# Substitution by substitution: a minibinder against a MarR family regulator

The target is a DNA-binding MarR family transcriptional regulator from Bacillota.

Target sequence: MEGFFQHYLRLYRPLINALNELLSEYNLSYSLWQVIYYIKHNGPSTLVEIAKRYSVEKPSITRRVNALEELRLIEKRESRDRREKVIQLTPLGEEIYASCRKKISSFERKMMEHLTEDELQNFFHTLSKIQQQFYSKEGKQQ

Starting minibinder sequence: DEIIEFFLEFFEFLFRNARSRSLRRRYRRFTRRWQRRMRRAGVSENDIDDAMDFAGAFYRAVASQ

This is the structural model for those sequences.
Amino acid sequence: MEGFFQHYLRLYRPLINALNELLSEYNLSYSLWQVIYYIKHNGPSTLVEIAKRYSVEKPSITRRVNALEELRLIEKRESRDRREKVIQLTPLGEEIYASCRKKISSFERKMMEHLTEDELQNFFHTLSKIQQQFYSKEGKQQ
Amino acid sequence: DEIIEFFLEFFEFLFRNARSRSLRRRYRRFTRRWQRRMRRAGVSENDIDDAMDFAGAFYRAVASQ
């Protein structure tokens, strides 16, 4: 019988494939969506800030930003407060965000329609307990 | 599947290194090594990006505490 991590990872492929397929209507991928999502919720942002948020290397974020600029969903501008240019959503980017957000929410609702509230809460609780095993022993010091 | 193999090794990496003071440096080396391996195996940049974003969420949870 497969262990917990193998069962958990079986969800990774179908989830990522479904999200990428649903976003492809807008010439987006899930990874490109993540950049739009970040900027929507955090406002104008630098490449370094986005890279830190997702714990990925700056070249990966640069590649995604270039793709989003080609789609005219983001733009760079000068910032008074920061040495680097900031990246913000264009009016088209705001519109596409709203459309994609609605589709993702609808997909999530459909995935959840066969689950009871207790099943969902138990799943999130189990995930939280497992995540705690990865954290340092907060009470071990001192 | 190179991506699934990455995740299996990644969770083991996190377990072994969660308490290390050099976790950030080790994480960068681990992910750079695997990204090169995935590229050599023909994994697309989009699939690599998706995998790194997913892994990053777990790394951040561990590194923040």

Nothing here is measured; every structure and every outcome is a computed prediction.

## 1. F7->L + D53->Y + A57->S

The predicted verdict on F7->L + D53->Y + A57->S is strongly beneficial. The starting design cannot be placed reliably on the target, but this mutant can. In binder helix 1, L7 rests against target L9 and Y12. In helix 3, Y53 nestles among target S31, Y54, V56 and R64, while S57 hydrogen-bonds to target R53.

Nonpolar packing and the hydrogen bond may both help, though this mutant cannot separate their contributions. It becomes the template, the best design so far and the basis for further substitutions.

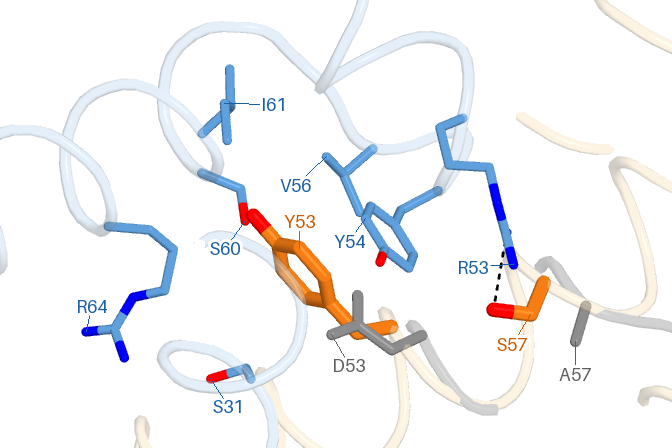
Binder D53->Y and A57->S, with old side chains in gray, new ones in orange, and target S31, R53, Y54, V56, S60, I61 and R64 in blue. The close-ups each come from a single predicted structure, whose polar contacts are dashed; the text follows the consensus of the predictions, so the two can differ.

## 2. D47->E

D47->E appears beneficial to predicted binding. Both acids form a salt bridge from helix 3 to target R13, and the mutant loses a hydrogen bond between binder N46 and target S29. Glutamate is one carbon longer and may reach the arginine more comfortably, although the contacts alone do not explain the gain. E47 joins the template.

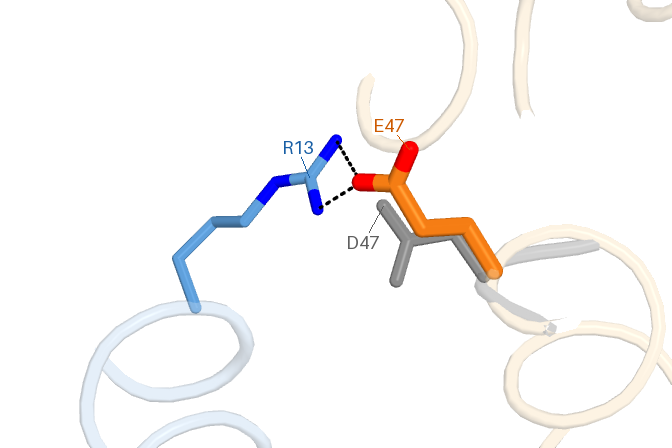
Binder D47->E beside target R13.

## 3. A61->M

With A61->M, the binder is expected to bind about as tightly as the template. Alanine at this helix 3 position only grazes target Y135, and methionine merely brushes target Q131 and Y135. The longer side chain probably buries too little surface to matter, and the template keeps A61.

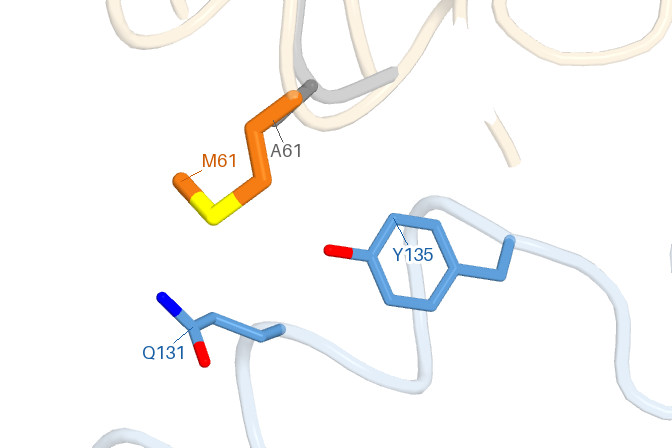
Binder A61->M with target Q131 and Y135.

## 4. Y59->N

Y59->N is predicted to underperform the template by a wide margin. The helix 3 tyrosine lies against target S55, whereas the mutant has no dependable placement on the target. Small, polar asparagine may fail to replace the ring's packing, either at the interface or within the binder. Y59 stays.

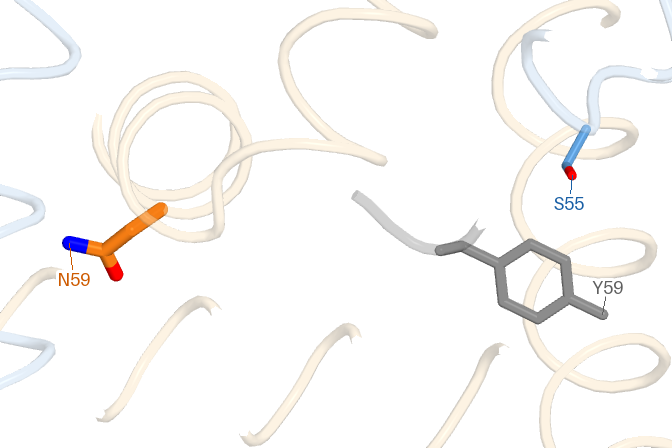
Binder Y59->N near target S55, with the mutant laid onto the template's pose.

## 5. R39->Y + Y53->W + R60->Y

The R39->Y + Y53->W + R60->Y mutant is expected to show binding on par with the template. In helix 2, Y39 removes a positive charge near target R63 but finds no lasting contact. In helix 3, W53 keeps the tyrosine's packing partners, adds target I61 and hydrogen-bonds to target S60. Binder Y60 lies against target K52 and R53 as arginine does, without the like charge.

Elsewhere, binder D50 and V62 gain packing with target I16 and Y135, respectively, but D50 loses its hydrogen bonds to target S31 and binder R32 leaves target E57. Gains and losses may cancel. None of these substitutions is kept.

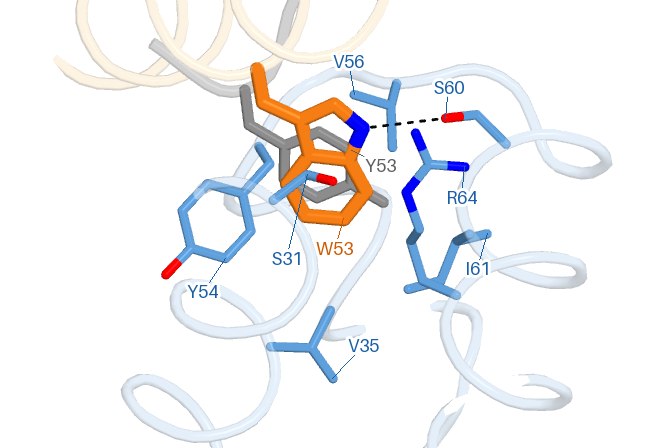
Binder Y53->W among target S31, V35, Y54, V56, S60, I61 and R64.

## 6. L8->D

L8->D seems to hurt modelled binding badly. Leucine in helix 1 covers target F5, Q6 and L9; with aspartate, no reliable complex emerges. Burying a carboxylate against this largely nonpolar patch would cost it its surrounding water with little in return, a likely reason for the drop. The template keeps L8.

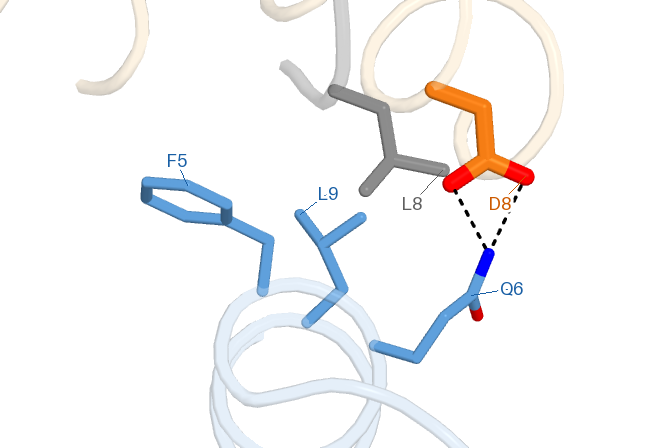
Binder L8->D with target F5, Q6 and L9.

## 7. R19->Y

For R19->Y, the computed verdict is inconsequential. Arginine in this binder loop touches target K137. Tyrosine contacts target S136 and K137 and hydrogen-bonds to their backbone, while binder F58 picks up target F134. These contacts lie near the target's C-terminus, where flexibility may limit their worth. R19 stays.

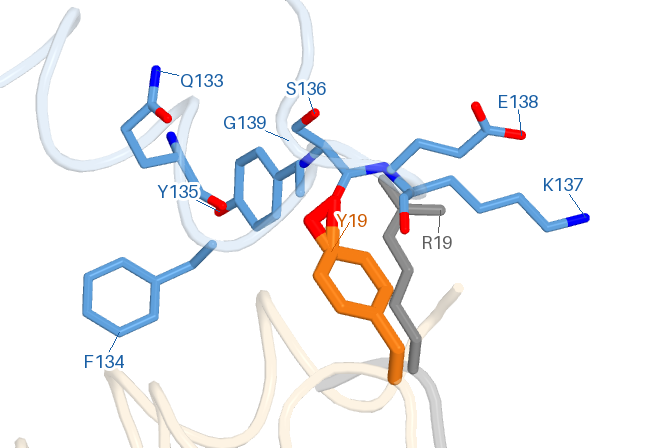
Binder R19->Y alongside the target stretch from Q133 to G139.

## 8. M52->K + F54->I + F58->Y

M52->K + F54->I + F58->Y appears highly detrimental to predicted binding. In the template's helix 3, M52 skims target Y54 and V56, F54 sits against target Y12 and Y30, and F58 has no consistent partner. The mutant cannot be positioned with confidence. Losing the ring that meets two target tyrosines is a plausible cause, but the other substitutions could contribute. All are discarded.

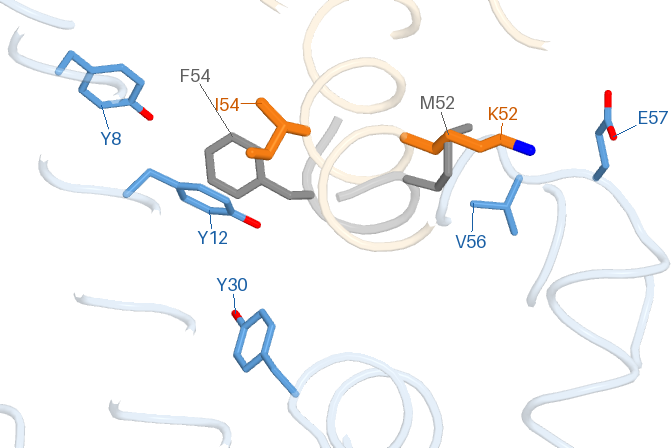
Binder F54->I and M52->K with target Y8, Y12, Y30, V56 and E57.

## 9. F15->S

With F15->S, the binder is expected to bind far less tightly. This helix 1 phenylalanine makes only glancing contact with target F134, yet serine leaves the binder without a settled position. So light a contact does not explain the loss; perhaps the ring also supports the binder's own fold. F15 is retained.

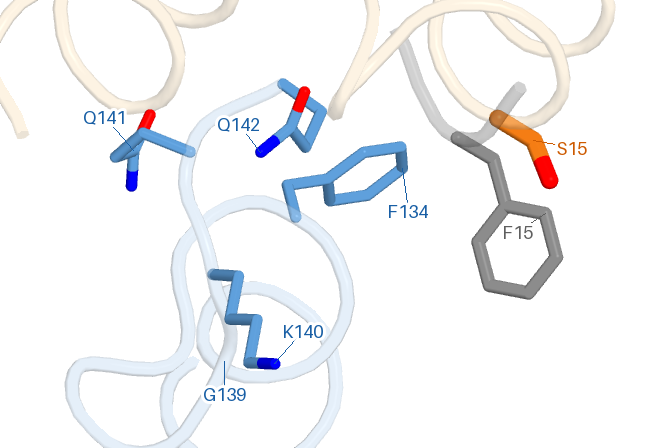
Binder F15->S near target F134, G139, K140, Q141 and Q142.

## 10. D50->G + M52->I + F54->Y

The set D50->G + M52->I + F54->Y falls far short of the template in the predictions. All three positions are in helix 3. Binder D50 hydrogen-bonds to target N20 and S31, including the S31 backbone, and touches target Y30. Binder M52 lightly meets target Y54 and V56, and binder F54 leans on target Y12 and Y30.

The mutant yields no trustworthy complex. Glycine removes the hydrogen-bonding side chain and tends to destabilize helices, while tyrosine adds a hydroxyl that may be hard to bury. No single substitution can be blamed, and the template is unchanged.

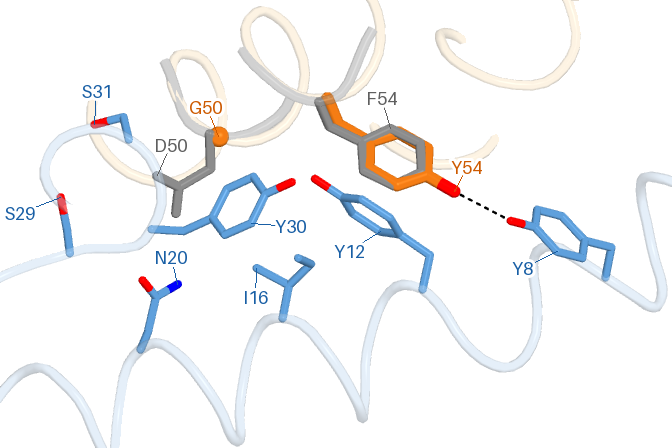
Binder D50->G and F54->Y with target Y8, Y12, I16, N20, S29, Y30 and S31.

## 11. Q65->K

The Q65->K mutant is predicted to bind about as well as the template. Glutamine at the binder's C-terminus rests on target Y135, whereas lysine holds no steady contact. Chain ends are often mobile, so this interaction probably contributes little. Q65 stays.

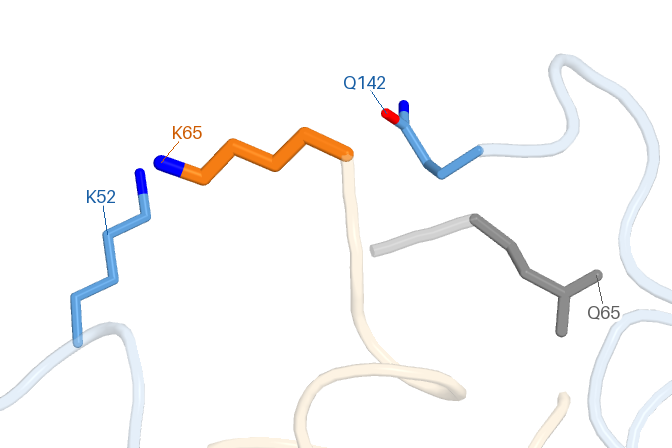
Binder Q65->K with target K52 and Q142, the old binder laid onto the new pose.

## 12. F54->W

F54->W seems to help modelled binding. Tryptophan preserves this helix 3 position's contacts with target Y12 and Y30 and extends to target Y8 and L9. Binder A18 also gains target F134, and binder V62 gains target Y135. The larger indole ring probably fills this aromatic, nonpolar site more completely. W54 enters the template.

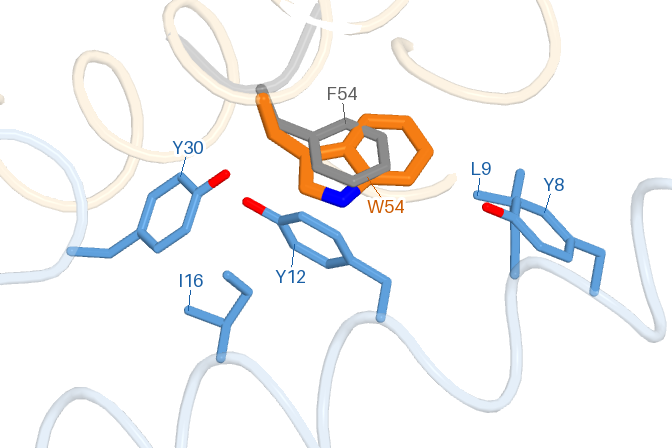
Binder F54->W among target Y8, L9, Y12, I16 and Y30.

## 13. F11->Y

The predicted verdict on F11->Y is strongly detrimental. Phenylalanine in helix 1 fits against target F5, Y8 and L9, but tyrosine retains only L9. Hydrogen bonds from the binder's A51 backbone to target Y12 and from binder S57 to target R53 disappear, as does binder V62's contact with target Y135. The added hydroxyl may not fit this snug patch, shifting the binder. F11 stays.

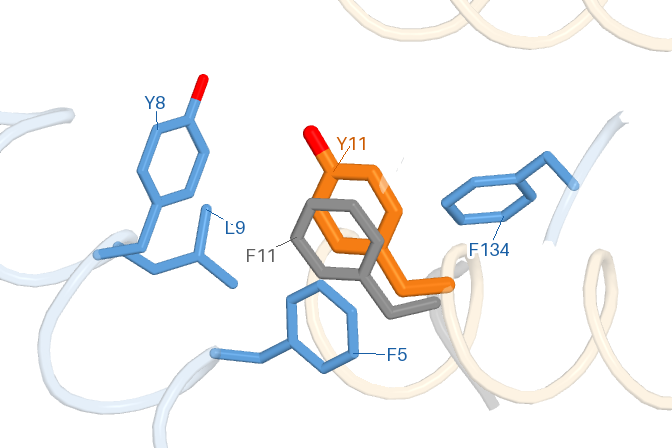
Binder F11->Y with target F5, Y8, L9 and F134.

## 14. M38->L

M38->L appears inconsequential for predicted binding. Neither side chain at this helix 2 position engages the target consistently. Binder S57 gains contact with target Y54, while binder V62 loses target Y135. Exchanging similar nonpolar residues away from the interface presumably changes little, and the template keeps M38.

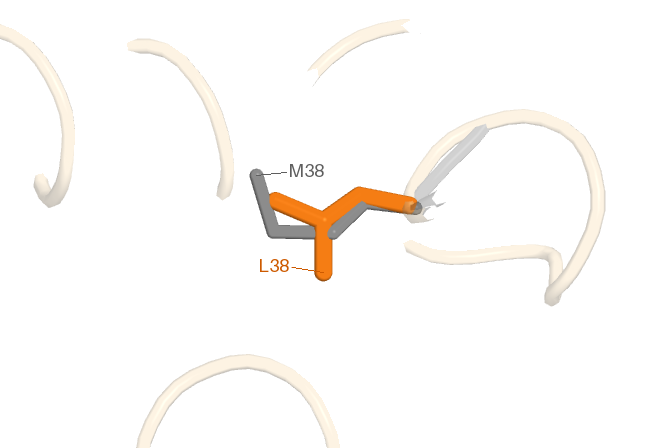
Binder M38->L, with no target residue close enough to be drawn.

## 15. A63->Y

With A63->Y, the binder is expected to hold on about as tightly as before. Alanine in helix 3 has no stable target contact, whereas tyrosine reaches target F134 and Y135. Binder S57 gains target Y54, but binder A18 loses target F134, so the mutant may simply trade one peripheral contact for another. It is not carried forward.

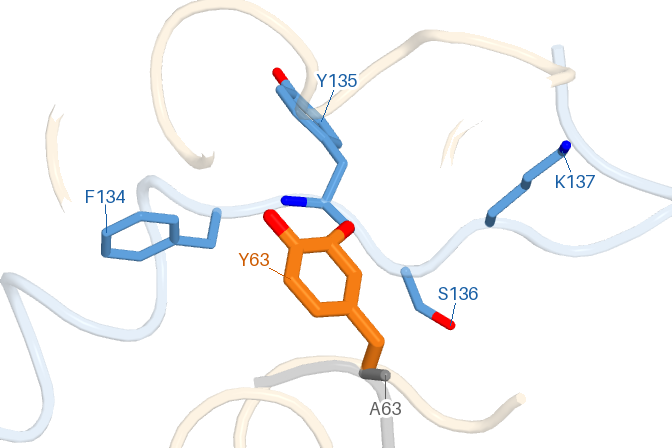
Binder A63->Y beside target F134, Y135, S136 and K137.

## 16. L7->M

L7->M is computed to underperform the template severely. Leucine in helix 1 presses against target L9 and Y12, and with methionine the binder's placement becomes uncertain. Both are nonpolar, which suggests that the site depends on leucine's compact, branched shape as well as its hydrophobicity. L7 remains.

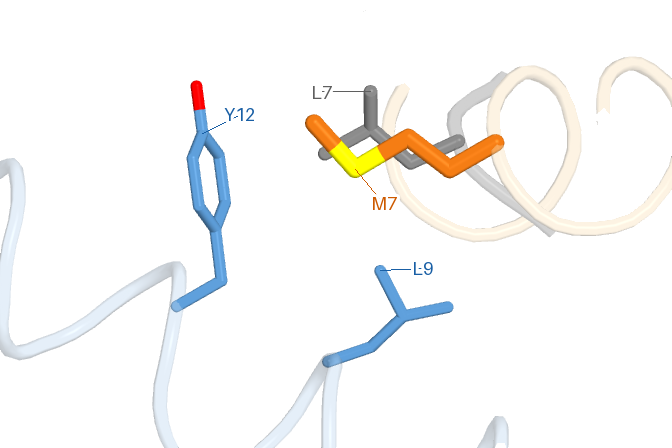
Binder L7->M with target L9 and Y12.

## 17. Y53->D

The Y53->D mutant is expected to show much weaker binding than the template. Restoring the starting residue in helix 3 exchanges packing against target S31, Y54, V56 and R64 for a salt bridge to R64. Binder W54 loses target Y30, and binder S57 loses its hydrogen bond to target R53, which now lies near the like charge of binder R60. Binder D50 gains target I16.

One charge pair apparently cannot replace a broad aromatic surface here. This suggests that Y53 contributes to the first mutant's gain, and it stays.

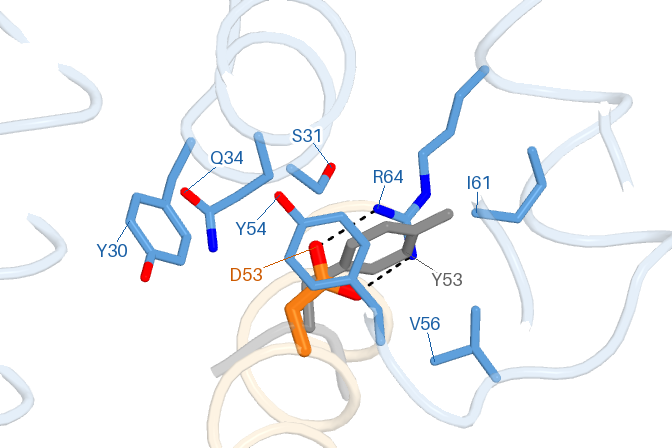
Binder Y53->D among target Y30, S31, Q34, Y54, V56, I61 and R64.

## 18. R60->T

R60->T seems to help computed binding. Arginine in helix 3 lies against target R53. Threonine keeps that contact and adds hydrogen bonds to target S55 and to the backbone of target K52 and R53. Binder S57 gains target Y54, although binder A18 loses target F134 and binder D49 loses a hydrogen bond to target S60.

A short, neutral side chain with a hydroxyl plausibly suits this positively charged stretch better than arginine does. T60 joins the template.

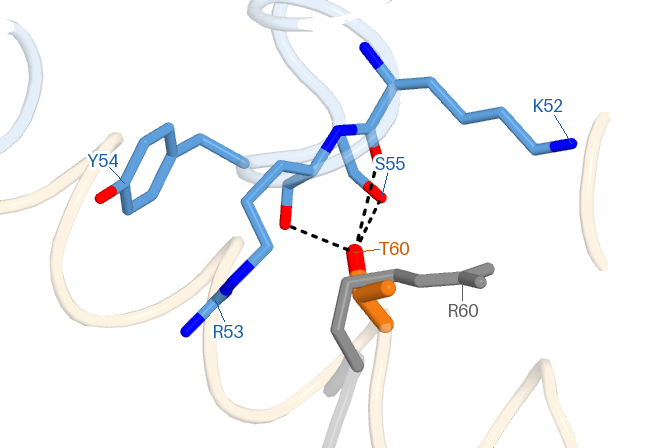
Binder R60->T with target K52, R53, Y54 and S55.

## 19. D1->W

For D1->W, the predicted verdict is strongly detrimental. Aspartate at the binder's N-terminus forms a salt bridge with target R13, while tryptophan finds no lasting partner. Binder I3 also loses target R13, and binder F11 loses target Y8. The charge pair may hold the start of helix 1 in place, so even a terminal residue can matter. D1 stays.

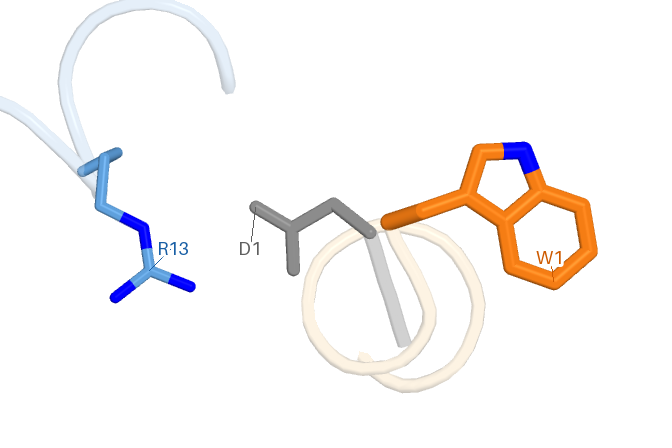
Binder D1->W beside target R13.

## The resulting design

The best design overall is mutant 18, which carries F7->L + D47->E + D53->Y + F54->W + A57->S + R60->T. It is predicted to bind far better than the starting design, and its interface is modelled with confidence.

Final sequence: DEIIEFLLEFFEFLFRNARSRSLRRRYRRFTRRWQRRMRRAGVSENEIDDAMYWAGSFYTAVASQ

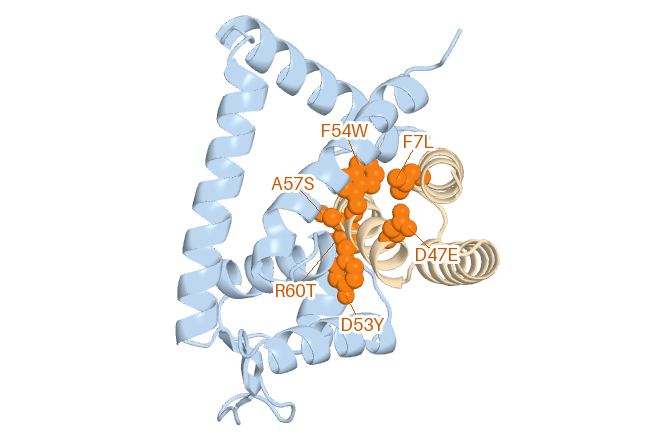
The whole final complex, with the target in pale blue, the binder in pale orange and side chains that differ from the start as orange spheres.

## What this target wants from a binder

The predictions favor closely fitted nonpolar side chains over target F5, Y8, L9, Y12 and Y30. Binder L7, L8 and F11 supply them from helix 1, and W54 from helix 3. A second aromatic belongs at binder position 53, against target S31, Y54, V56 and R64. Tyrosine serves well there, and tryptophan appears tolerated in the one combination tried.

Around this core, the favored design places acids at binder positions 1 and 47 to pair with target R13. It keeps binder D50 for hydrogen bonds to target N20 and S31, and presents small hydroxyl side chains, S57 and T60, to the target segment from K52 to S55.

The predictions argue against aspartate at binder position 8 or 53, against trading the acid at position 1 for tryptophan, and against small polar replacements for F15 or Y59. Even conservative substitutions such as L7->M and F11->Y are costly in the core. Extra contacts with the target's C-terminal region, made from binder positions 19, 61 or 63, bring no clear predicted benefit.